The starting design was a 123-residue nanobody, modelled with its binding loops against a helix and a neighbouring strand of a DUF3509 domain-containing protein from Pseudomonas.

Target sequence: MSTDVSAPVLTYMKSQFLPLGFQVLEESEKGFAVRIFNQQSGITILEARRNSSPYQMSQAEAQVWVTGIKREIDNQFDIRRKNSLAKV

Starting nanobody: QLQLVESGGGLVQAGGSLRLSCTASGFTYRMGWFRQGPGKEREFVASIKVSTGDTYYADSVKGRFTISRDNAKNTLYLQMNSLKSEDTAVYYCAASTIVTDGPGTYEEEYNYWGKGTRVTVSS

Predicted structure:
């Protein structure tokens, strides 16, 4: 089998983060790493890693992971917003 | 570069208490405490996930140590009660800036380390 195509779940995940950028930094049988970023500014919002094969990941597992990462993004913005207000 | 600065180490009698602090200079996803006793390998003590406050403890410290964090100050604490001579070690603050699914119990999960603070428990 000569398929060099990225795991289907990674393509799905990319679509779920739009309009944010989604860059695959690492992909192997041992896991994957991604960078989620603001496409207009290029600024990295977060990096994430999963230490399990993306080729064995189900659609349901991908949805759970995406939901968890979106929650982390929201928490990070909330923490940064509170810290910015505190500096006034 | 994220910097971690520990403080609060010192000499304390067995049965006593001590609180360690660690201030991070920037954003962290997970923070933890590790320790290295004389002639031993560095071992996990406790970790906390910044966003949720979820905590994990080594069995040897459960019920005696409490990890906590002040998010506004980006400061990690370790409250150590009922100290034993076996708790004598250099305590290291560790942090990760990469989101992972792990419980934070392995050194490989942390990409930034403090220089450590010494705790000596006398009998």
């Amino acid at each position: 089998m000569s398929t060099d195509v990225s795991a289907p779940v990674l393509t799905y995940m990319k679509s779920q983060f739009l309009p944010l950028g989604f860059q695959v930094l690492e992909e192997s049988e041992k896991g994957f790493a991604v960078r989620i970023f603001n496409q207009q500014s290029g600024i990295t919002i977060l990096e994430a890693r999963r230490n399990s094969s993306p080729y064995q990941m189900s659609q349901a597992e991908a949805q759970v992971w995406v939901t968890g990462i979106k929650r982390e993004i929201d928490n990070q913005f909330d923490i940064r917003r509170k810290n910015s207000l505190a500096k006034v | 570069q994220l910097q971690l600065v520990e403080s609060g180490g010192g000499l304390v009698q067995a049965g006593g208490s001590l609180r360690l602090s660690c201030t991070a200079s920037g954003f962290t996803y997970r923070m933890g405490w590790f320790r290295q006793g004389p002639g031993k390998e560095r071992e996990f003590v406790a970790s906390i996930k910044v966003s949720t406050g979820d905590t994990y403890y080594a069995d040897s410290v459960k019920g005696r140590f409490t990890i906590s964090r002040d998010n506004a100050k980006n400061t990690l604490y370790l409250q150590m009660n009922s100290l034993k001579s076996e708790d004598t070690a250099v305590y290291y603050c560790a942090a990760s800036t990469i989101v992972t699914d792990g419980p934070g119990t392995y050194e490989e999960e942390y990409n930034y380390w403090g220089k450590g603070t010494r705790v000596t428990v006398s009998s």

Numbering is sequential along each chain and follows no antibody scheme. On the target helix, Glu72 received a salt bridge from binder Lys49, a hydrogen bond from Ser51 and packing from Tyr29, while Gln76 supported binder Phe27. Along the strand, binder Val99 paired its backbone with target Glu47 and Arg49, and binder Asp101 formed a salt bridge with target Arg50. Nothing was measured experimentally; all structures and binding effects were computational predictions.

Once serine 51 was changed to glutamine, the binder was predicted to grip more loosely than the starting design. Serine had bonded to target Glu72 and rested against Asn75. The variant could not be placed reliably, suggesting that the longer amide was a poor substitute in this setting.

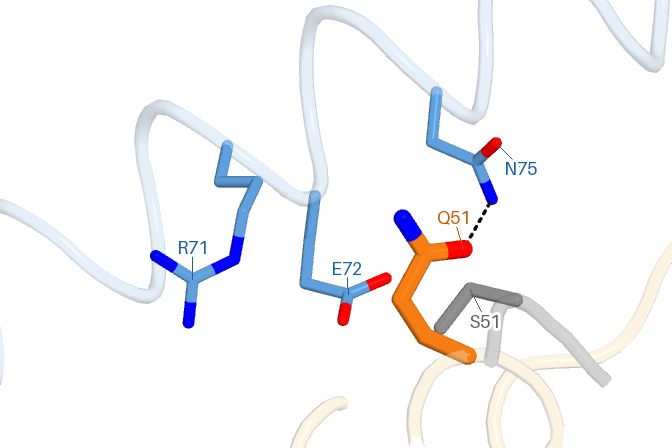
Serine 51 (gray) to glutamine (orange), with target Arg71, Glu72 and Asn75 (blue). Here and below, any dashes link polar atoms that lie close in one sampled model; the text follows the consensus of the predictions, so the two can differ.

Replacing isoleucine 98 with lysine sent predicted affinity down. Isoleucine had lain against target Ala48, a small nonpolar contact that a charged chain may suit poorly, and the binding geometry became uncertain.

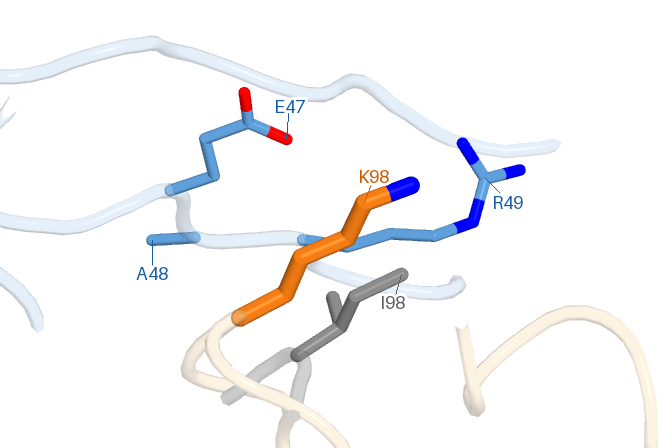
Isoleucine 98 to lysine, beside target Glu47, Ala48 and Arg49.

The next step combined lysine 49 to histidine with serine 51 to glutamine, and computed affinity was lowered. No dependable arrangement emerged. A mostly neutral histidine would hardly sustain the salt bridge to target Glu72, although the glutamine had been unfavourable even alone.

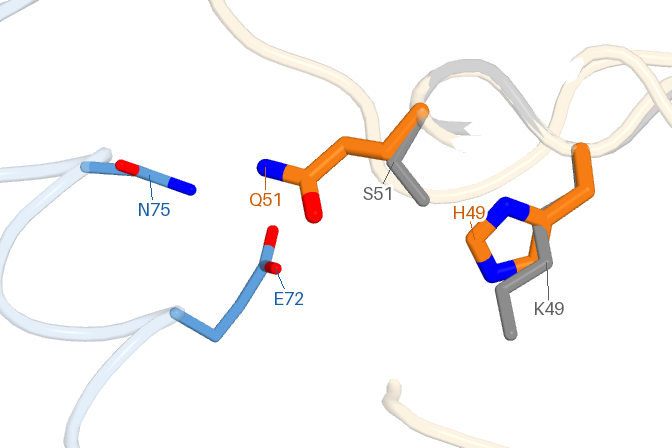
Lysine 49 to histidine and serine 51 to glutamine near target Glu72 and Asn75, with the old binder laid onto the new pose.

Valine 99 to isoleucine was predicted to be detrimental to binding. Valine had nestled among target Leu46, Ala48 and Ile69, whereas isoleucine left the complex poorly defined. Both are hydrophobic, so shape probably mattered.

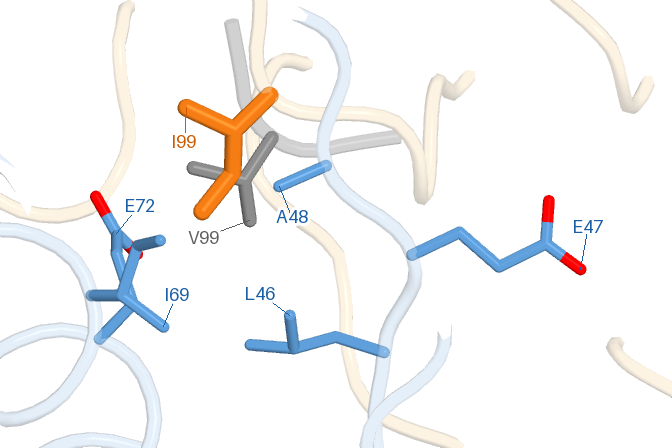
Valine 99 to isoleucine, among target Leu46, Ala48 and Ile69.

With serine 51 changed to valine, the modelled grip was looser than that of the starting design, still the current lead. Valine has no hydroxyl to offer target Glu72, which may explain why no clear placement was found.

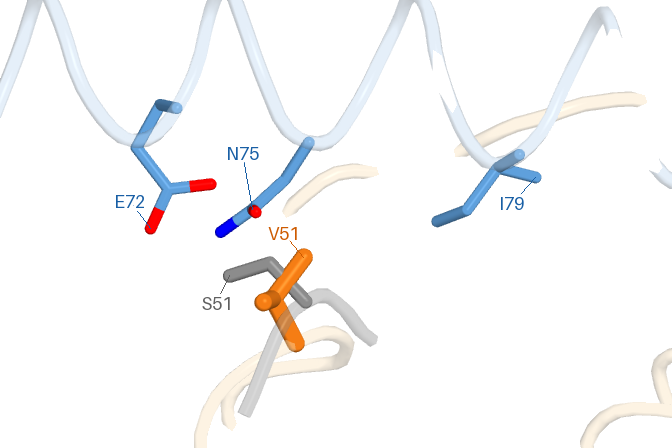
Serine 51 to valine, facing target Glu72, Asn75 and Ile79.

Serine 51 to threonine moved predicted affinity up, and this design became the current lead. Threonine kept the hydrogen bond to target Glu72 and the packing on Asn75, and added a backbone hydrogen bond to the latter. Since valine has nearly the same shape, the hydroxyl appeared to make the difference.

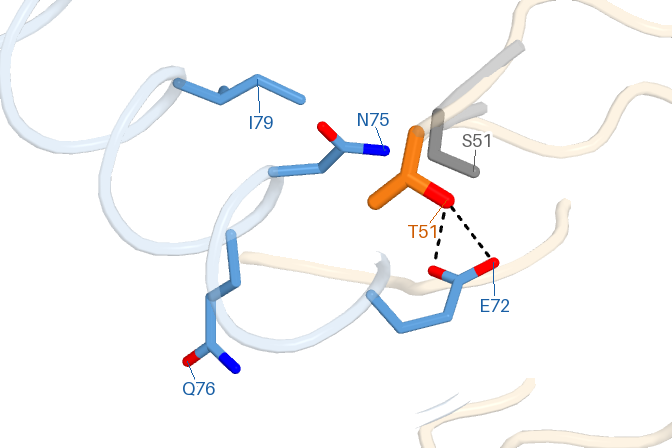
Serine 51 to threonine, facing target Glu72, Asn75 and Gln76.

Phenylalanine 27 to tyrosine came next, and expected affinity fell below that of the current lead. Phenylalanine had leaned on target Gln76, Ile79 and Arg80. The variant's position was uncertain, perhaps because that arrangement did not accommodate an added hydroxyl.

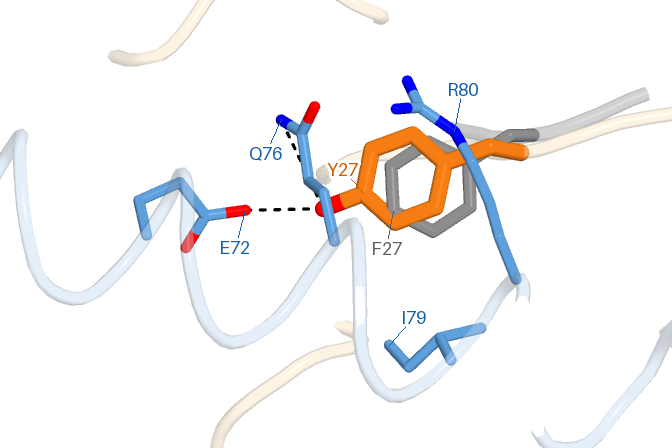
Phenylalanine 27 to tyrosine, with target Glu72, Gln76, Ile79 and Arg80.

Valine 99 to aspartate was computed to be highly detrimental. Valine had touched target Ala48 and Glu72 while pairing with the strand, and no credible complex remained. Burying a carboxylate beside a glutamate was probably costly.

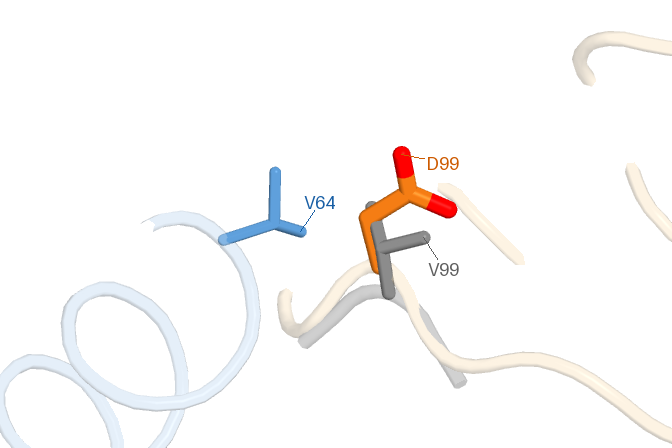
Valine 99 to aspartate near target Val64, with the old binder laid onto the new pose.

Once threonine 51 to tyrosine, isoleucine 98 to tyrosine and threonine 100 to glutamate were made together, the predicted grip was far looser. The old residues had bonded to target Glu72 and Asn75, touched Ala48 and grazed Arg49, respectively. Two bulky rings may have disrupted the fit, but the ill-defined model implicated no single replacement.

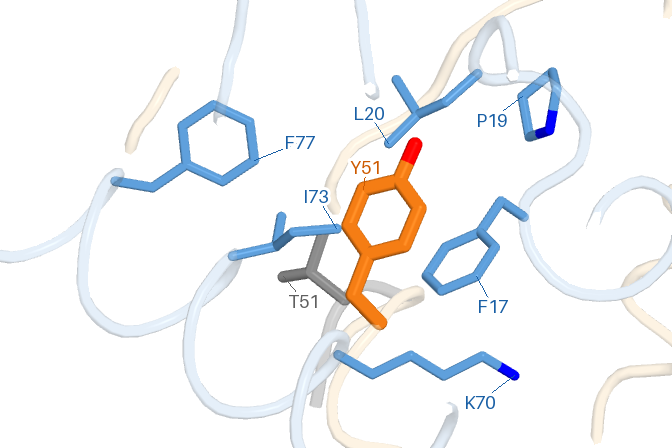
Threonine 51 to tyrosine near target Phe17, Ile73 and Phe77, with the old binder laid onto the new pose.

Phenylalanine 27 to tyrosine, threonine 51 to glutamine and threonine 100 to asparagine together sent predicted affinity up, and all were carried forward. The binder shifted, so that its Tyr27 hydrogen-bonded to target Glu72 and lay against Leu46, Asn75 and Gln76. Binder Gln51 bonded to target Asn75, while binder Asn100 packed on Arg49 and joined Asp101 in bonding to Asn51 of the target loop. In exchange, binder Lys49 lost its salt bridge and Tyr29 its contacts with target Leu46 and Gln76. Tyr27 and Gln51 had each been unfavourable alone, so their value apparently depended on the combination and its new geometry.

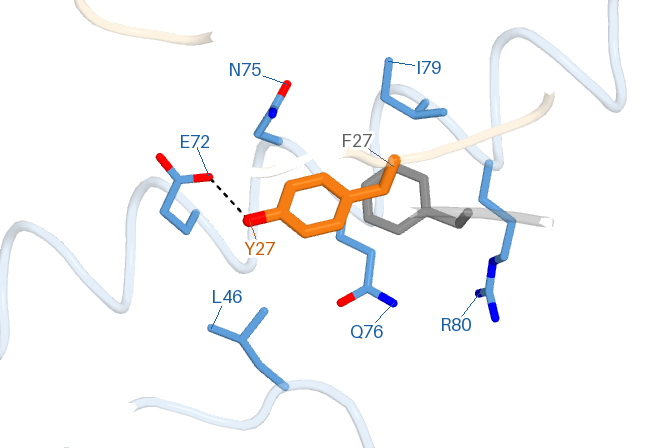
Phenylalanine 27 to tyrosine, with target Leu46, Glu72, Asn75 and Gln76.

The following step joined tyrosine 27 to glutamate, glutamine 51 to methionine and aspartate 101 to glycine. Computed affinity was greatly lowered, and the binder found no settled position. Side chains that had bonded to target Glu72, Asn75 and Asn51 were all removed, and the new glutamate may also have been repelled by Glu72.

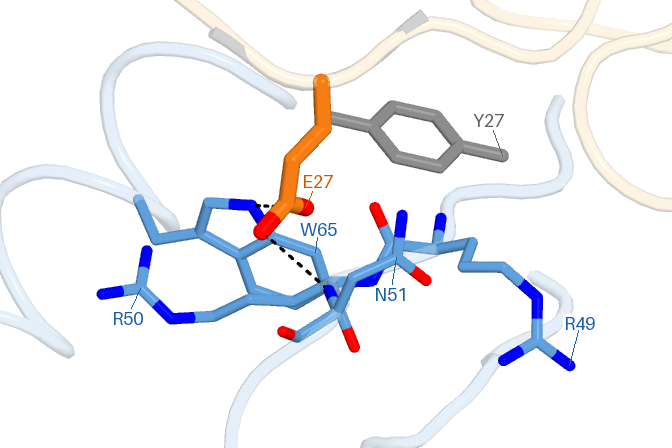
Tyrosine 27 to glutamate near target Arg49, Arg50 and Trp65, with the old binder laid onto the new pose.

Glutamine 51 to tyrosine was predicted to harm binding severely. Glutamine had hydrogen-bonded to target Asn75, and the variant gave no trustworthy complex. A long, rigid phenol may not fit against this part of the helix.

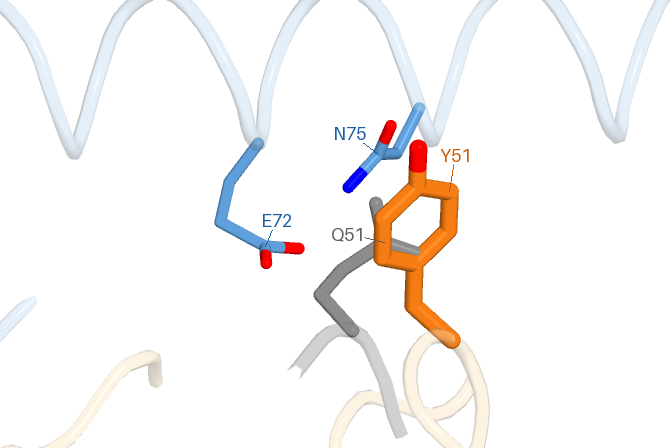
Glutamine 51 to tyrosine, facing target Glu72 and Asn75.

After tyrosine 106 was changed to serine, the binder was expected to grip more tightly, and it became the current lead. Neither residue touched the target consistently, so the contacts did not explain the gain.

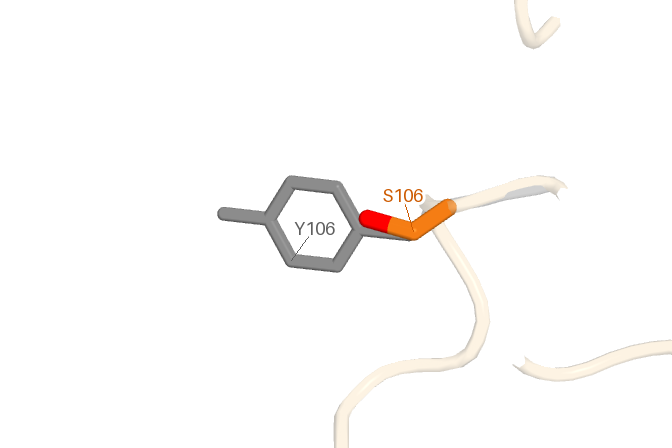
Tyrosine 106 to serine, with no target residue close enough to draw.

Tyrosine 27 to phenylalanine, glutamine 51 to glycine and asparagine 100 to threonine drove predicted affinity sharply down. The binder moved, leaving its Phe27 on target Arg80 and its Gly51 and Thr100 only brushing the surface. Binder Asp101 regained the salt bridge to target Arg50 but lost its bonds to Asn51. That salt bridge seemingly could not make up for the lost hydrogen bonds and helix packing.

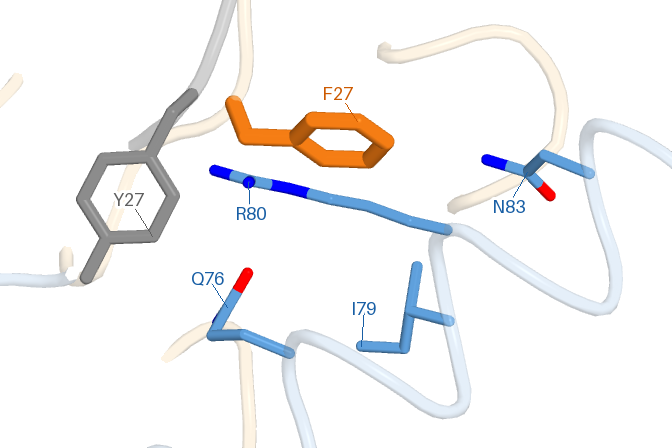
Tyrosine 27 to phenylalanine near target Gln76, Ile79 and Arg80, with the old binder laid onto the new pose.

Another step made tyrosine 29 to glutamate, isoleucine 98 to leucine and valine 99 to isoleucine. Modelled affinity was much lowered, and the placement was unreliable. An acid replaced the ring resting on target Glu72, inviting repulsion, while two side chains along the target strand changed shape. Their separate effects could not be resolved.

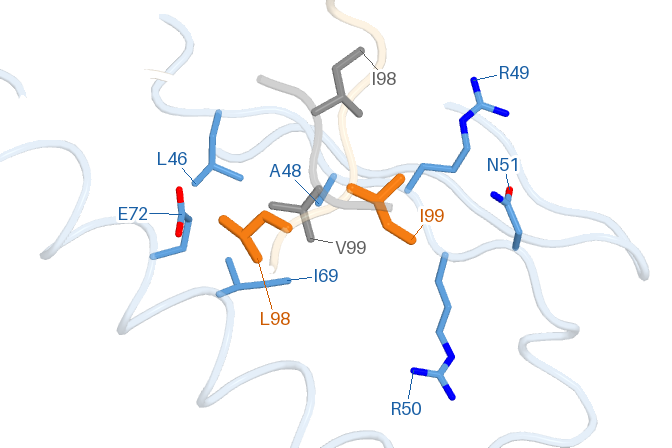
Isoleucine 98 to leucine and valine 99 to isoleucine, along target Leu46, Ala48 and Arg49.

Tyrosine 27 to isoleucine was expected to be strongly detrimental. Tyrosine had spanned target Leu46, Asn75, Gln76 and Ile79 while bonding to Glu72. Isoleucine has neither the reach nor the hydroxyl, plausibly why no convincing interface formed.

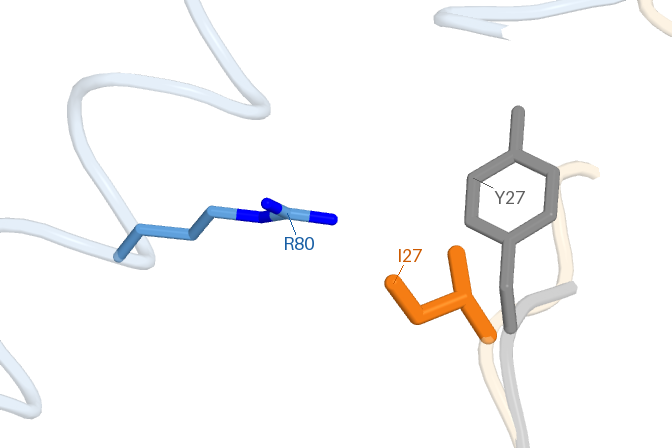
Tyrosine 27 to isoleucine near target Arg80, with the old binder laid onto the new pose.

Once valine 99 became tryptophan, the predicted grip was looser than the current lead's. The indole kept valine's contacts and also reached target Trp65 and Gly68. However, although binder Tyr29 and Ile98 gained contacts, Tyr27 lost its packing on target Leu46 and Asn75, and binder Gln51 its bond to Asn75. The extra bulk seemed to be accommodated at the expense of these interactions.

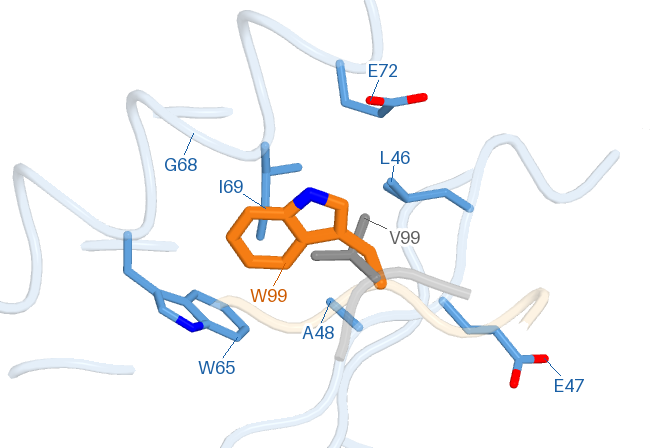
Valine 99 to tryptophan, among target Leu46, Trp65, Gly68 and Ile69.

Tyrosine 27 to leucine, valine 99 to alanine and asparagine 100 to aspartate took computed affinity far down, leaving the orientation in doubt. Leucine could not bond to target Glu72, alanine offered less surface to Leu46 and Ile69, and aspartate put a second negative charge beside binder Asp101. Any of these may have contributed.

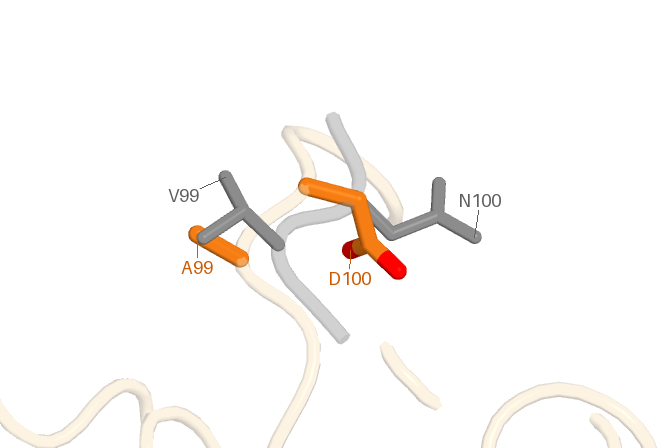
Valine 99 to alanine and asparagine 100 to aspartate, with the old binder laid onto the new pose and no target residue close enough to draw.

Glutamine 51 to histidine was then paired with threonine 52 to glycine. Predicted affinity was raised, and both were kept. Histidine lay against target Asn75 without glutamine's hydrogen bond, binder Ile98 regained target Ala48, and binder position 52 made no lasting contact before or after. Glycine may have eased the loop's conformation, but neither replacement was tested alone.

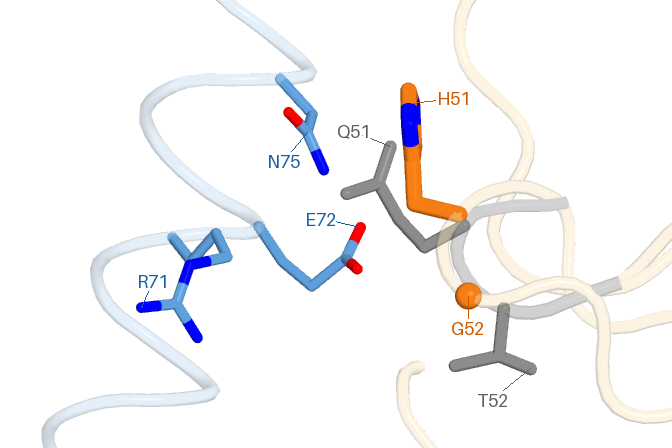
Glutamine 51 to histidine and threonine 52 to glycine, near target Arg71, Glu72 and Asn75.

This design was the best overall and was predicted to bind far better than the start, from which it differed by Tyr27, His51, Gly52, Asn100 and Ser106. Its confidently modelled interface also included backbone hydrogen bonds from binder Ser25 and Ala72 to target Asn83 and Lys82, respectively.

Final nanobody: QLQLVESGGGLVQAGGSLRLSCTASGYTYRMGWFRQGPGKEREFVASIKVHGGDTYYADSVKGRFTISRDNAKNTLYLQMNSLKSEDTAVYYCAASTIVNDGPGTSEEEYNYWGKGTRVTVSS

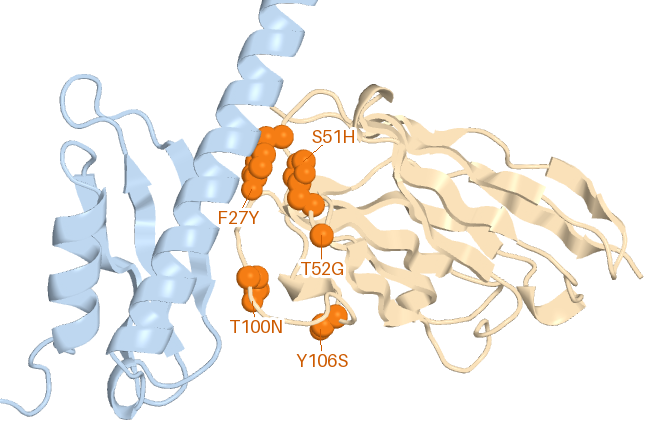
The final complex, with the target pale blue, the binder pale orange and side chains that differ from the start as orange spheres.

Overall, the predictions favoured a binder that held the target's strand, helix and loop together. At the strand, they preferred isoleucine at binder position 98 and valine at 99, the latter pairing its backbone with target Glu47 and Arg49 and fitting among Leu46, Ala48 and Ile69. At the helix, they favoured binder Tyr29 against target Glu72 and, given its accompanying replacements, Tyr27 bonded to the same glutamate. Binder position 51 was best served by a polar side chain against target Asn75: threonine in the original geometry, and later glutamine, or histidine together with Gly52. At the loop, binder Asn100 and Asp101 supplied hydrogen bonds to target Asn51, while away from the interface binder Ser106 was preferred for reasons unexplained. The predictions disfavoured charge or added bulk at binder positions 98 and 99, tyrosine at 51 and loss of the aromatic ring at 27.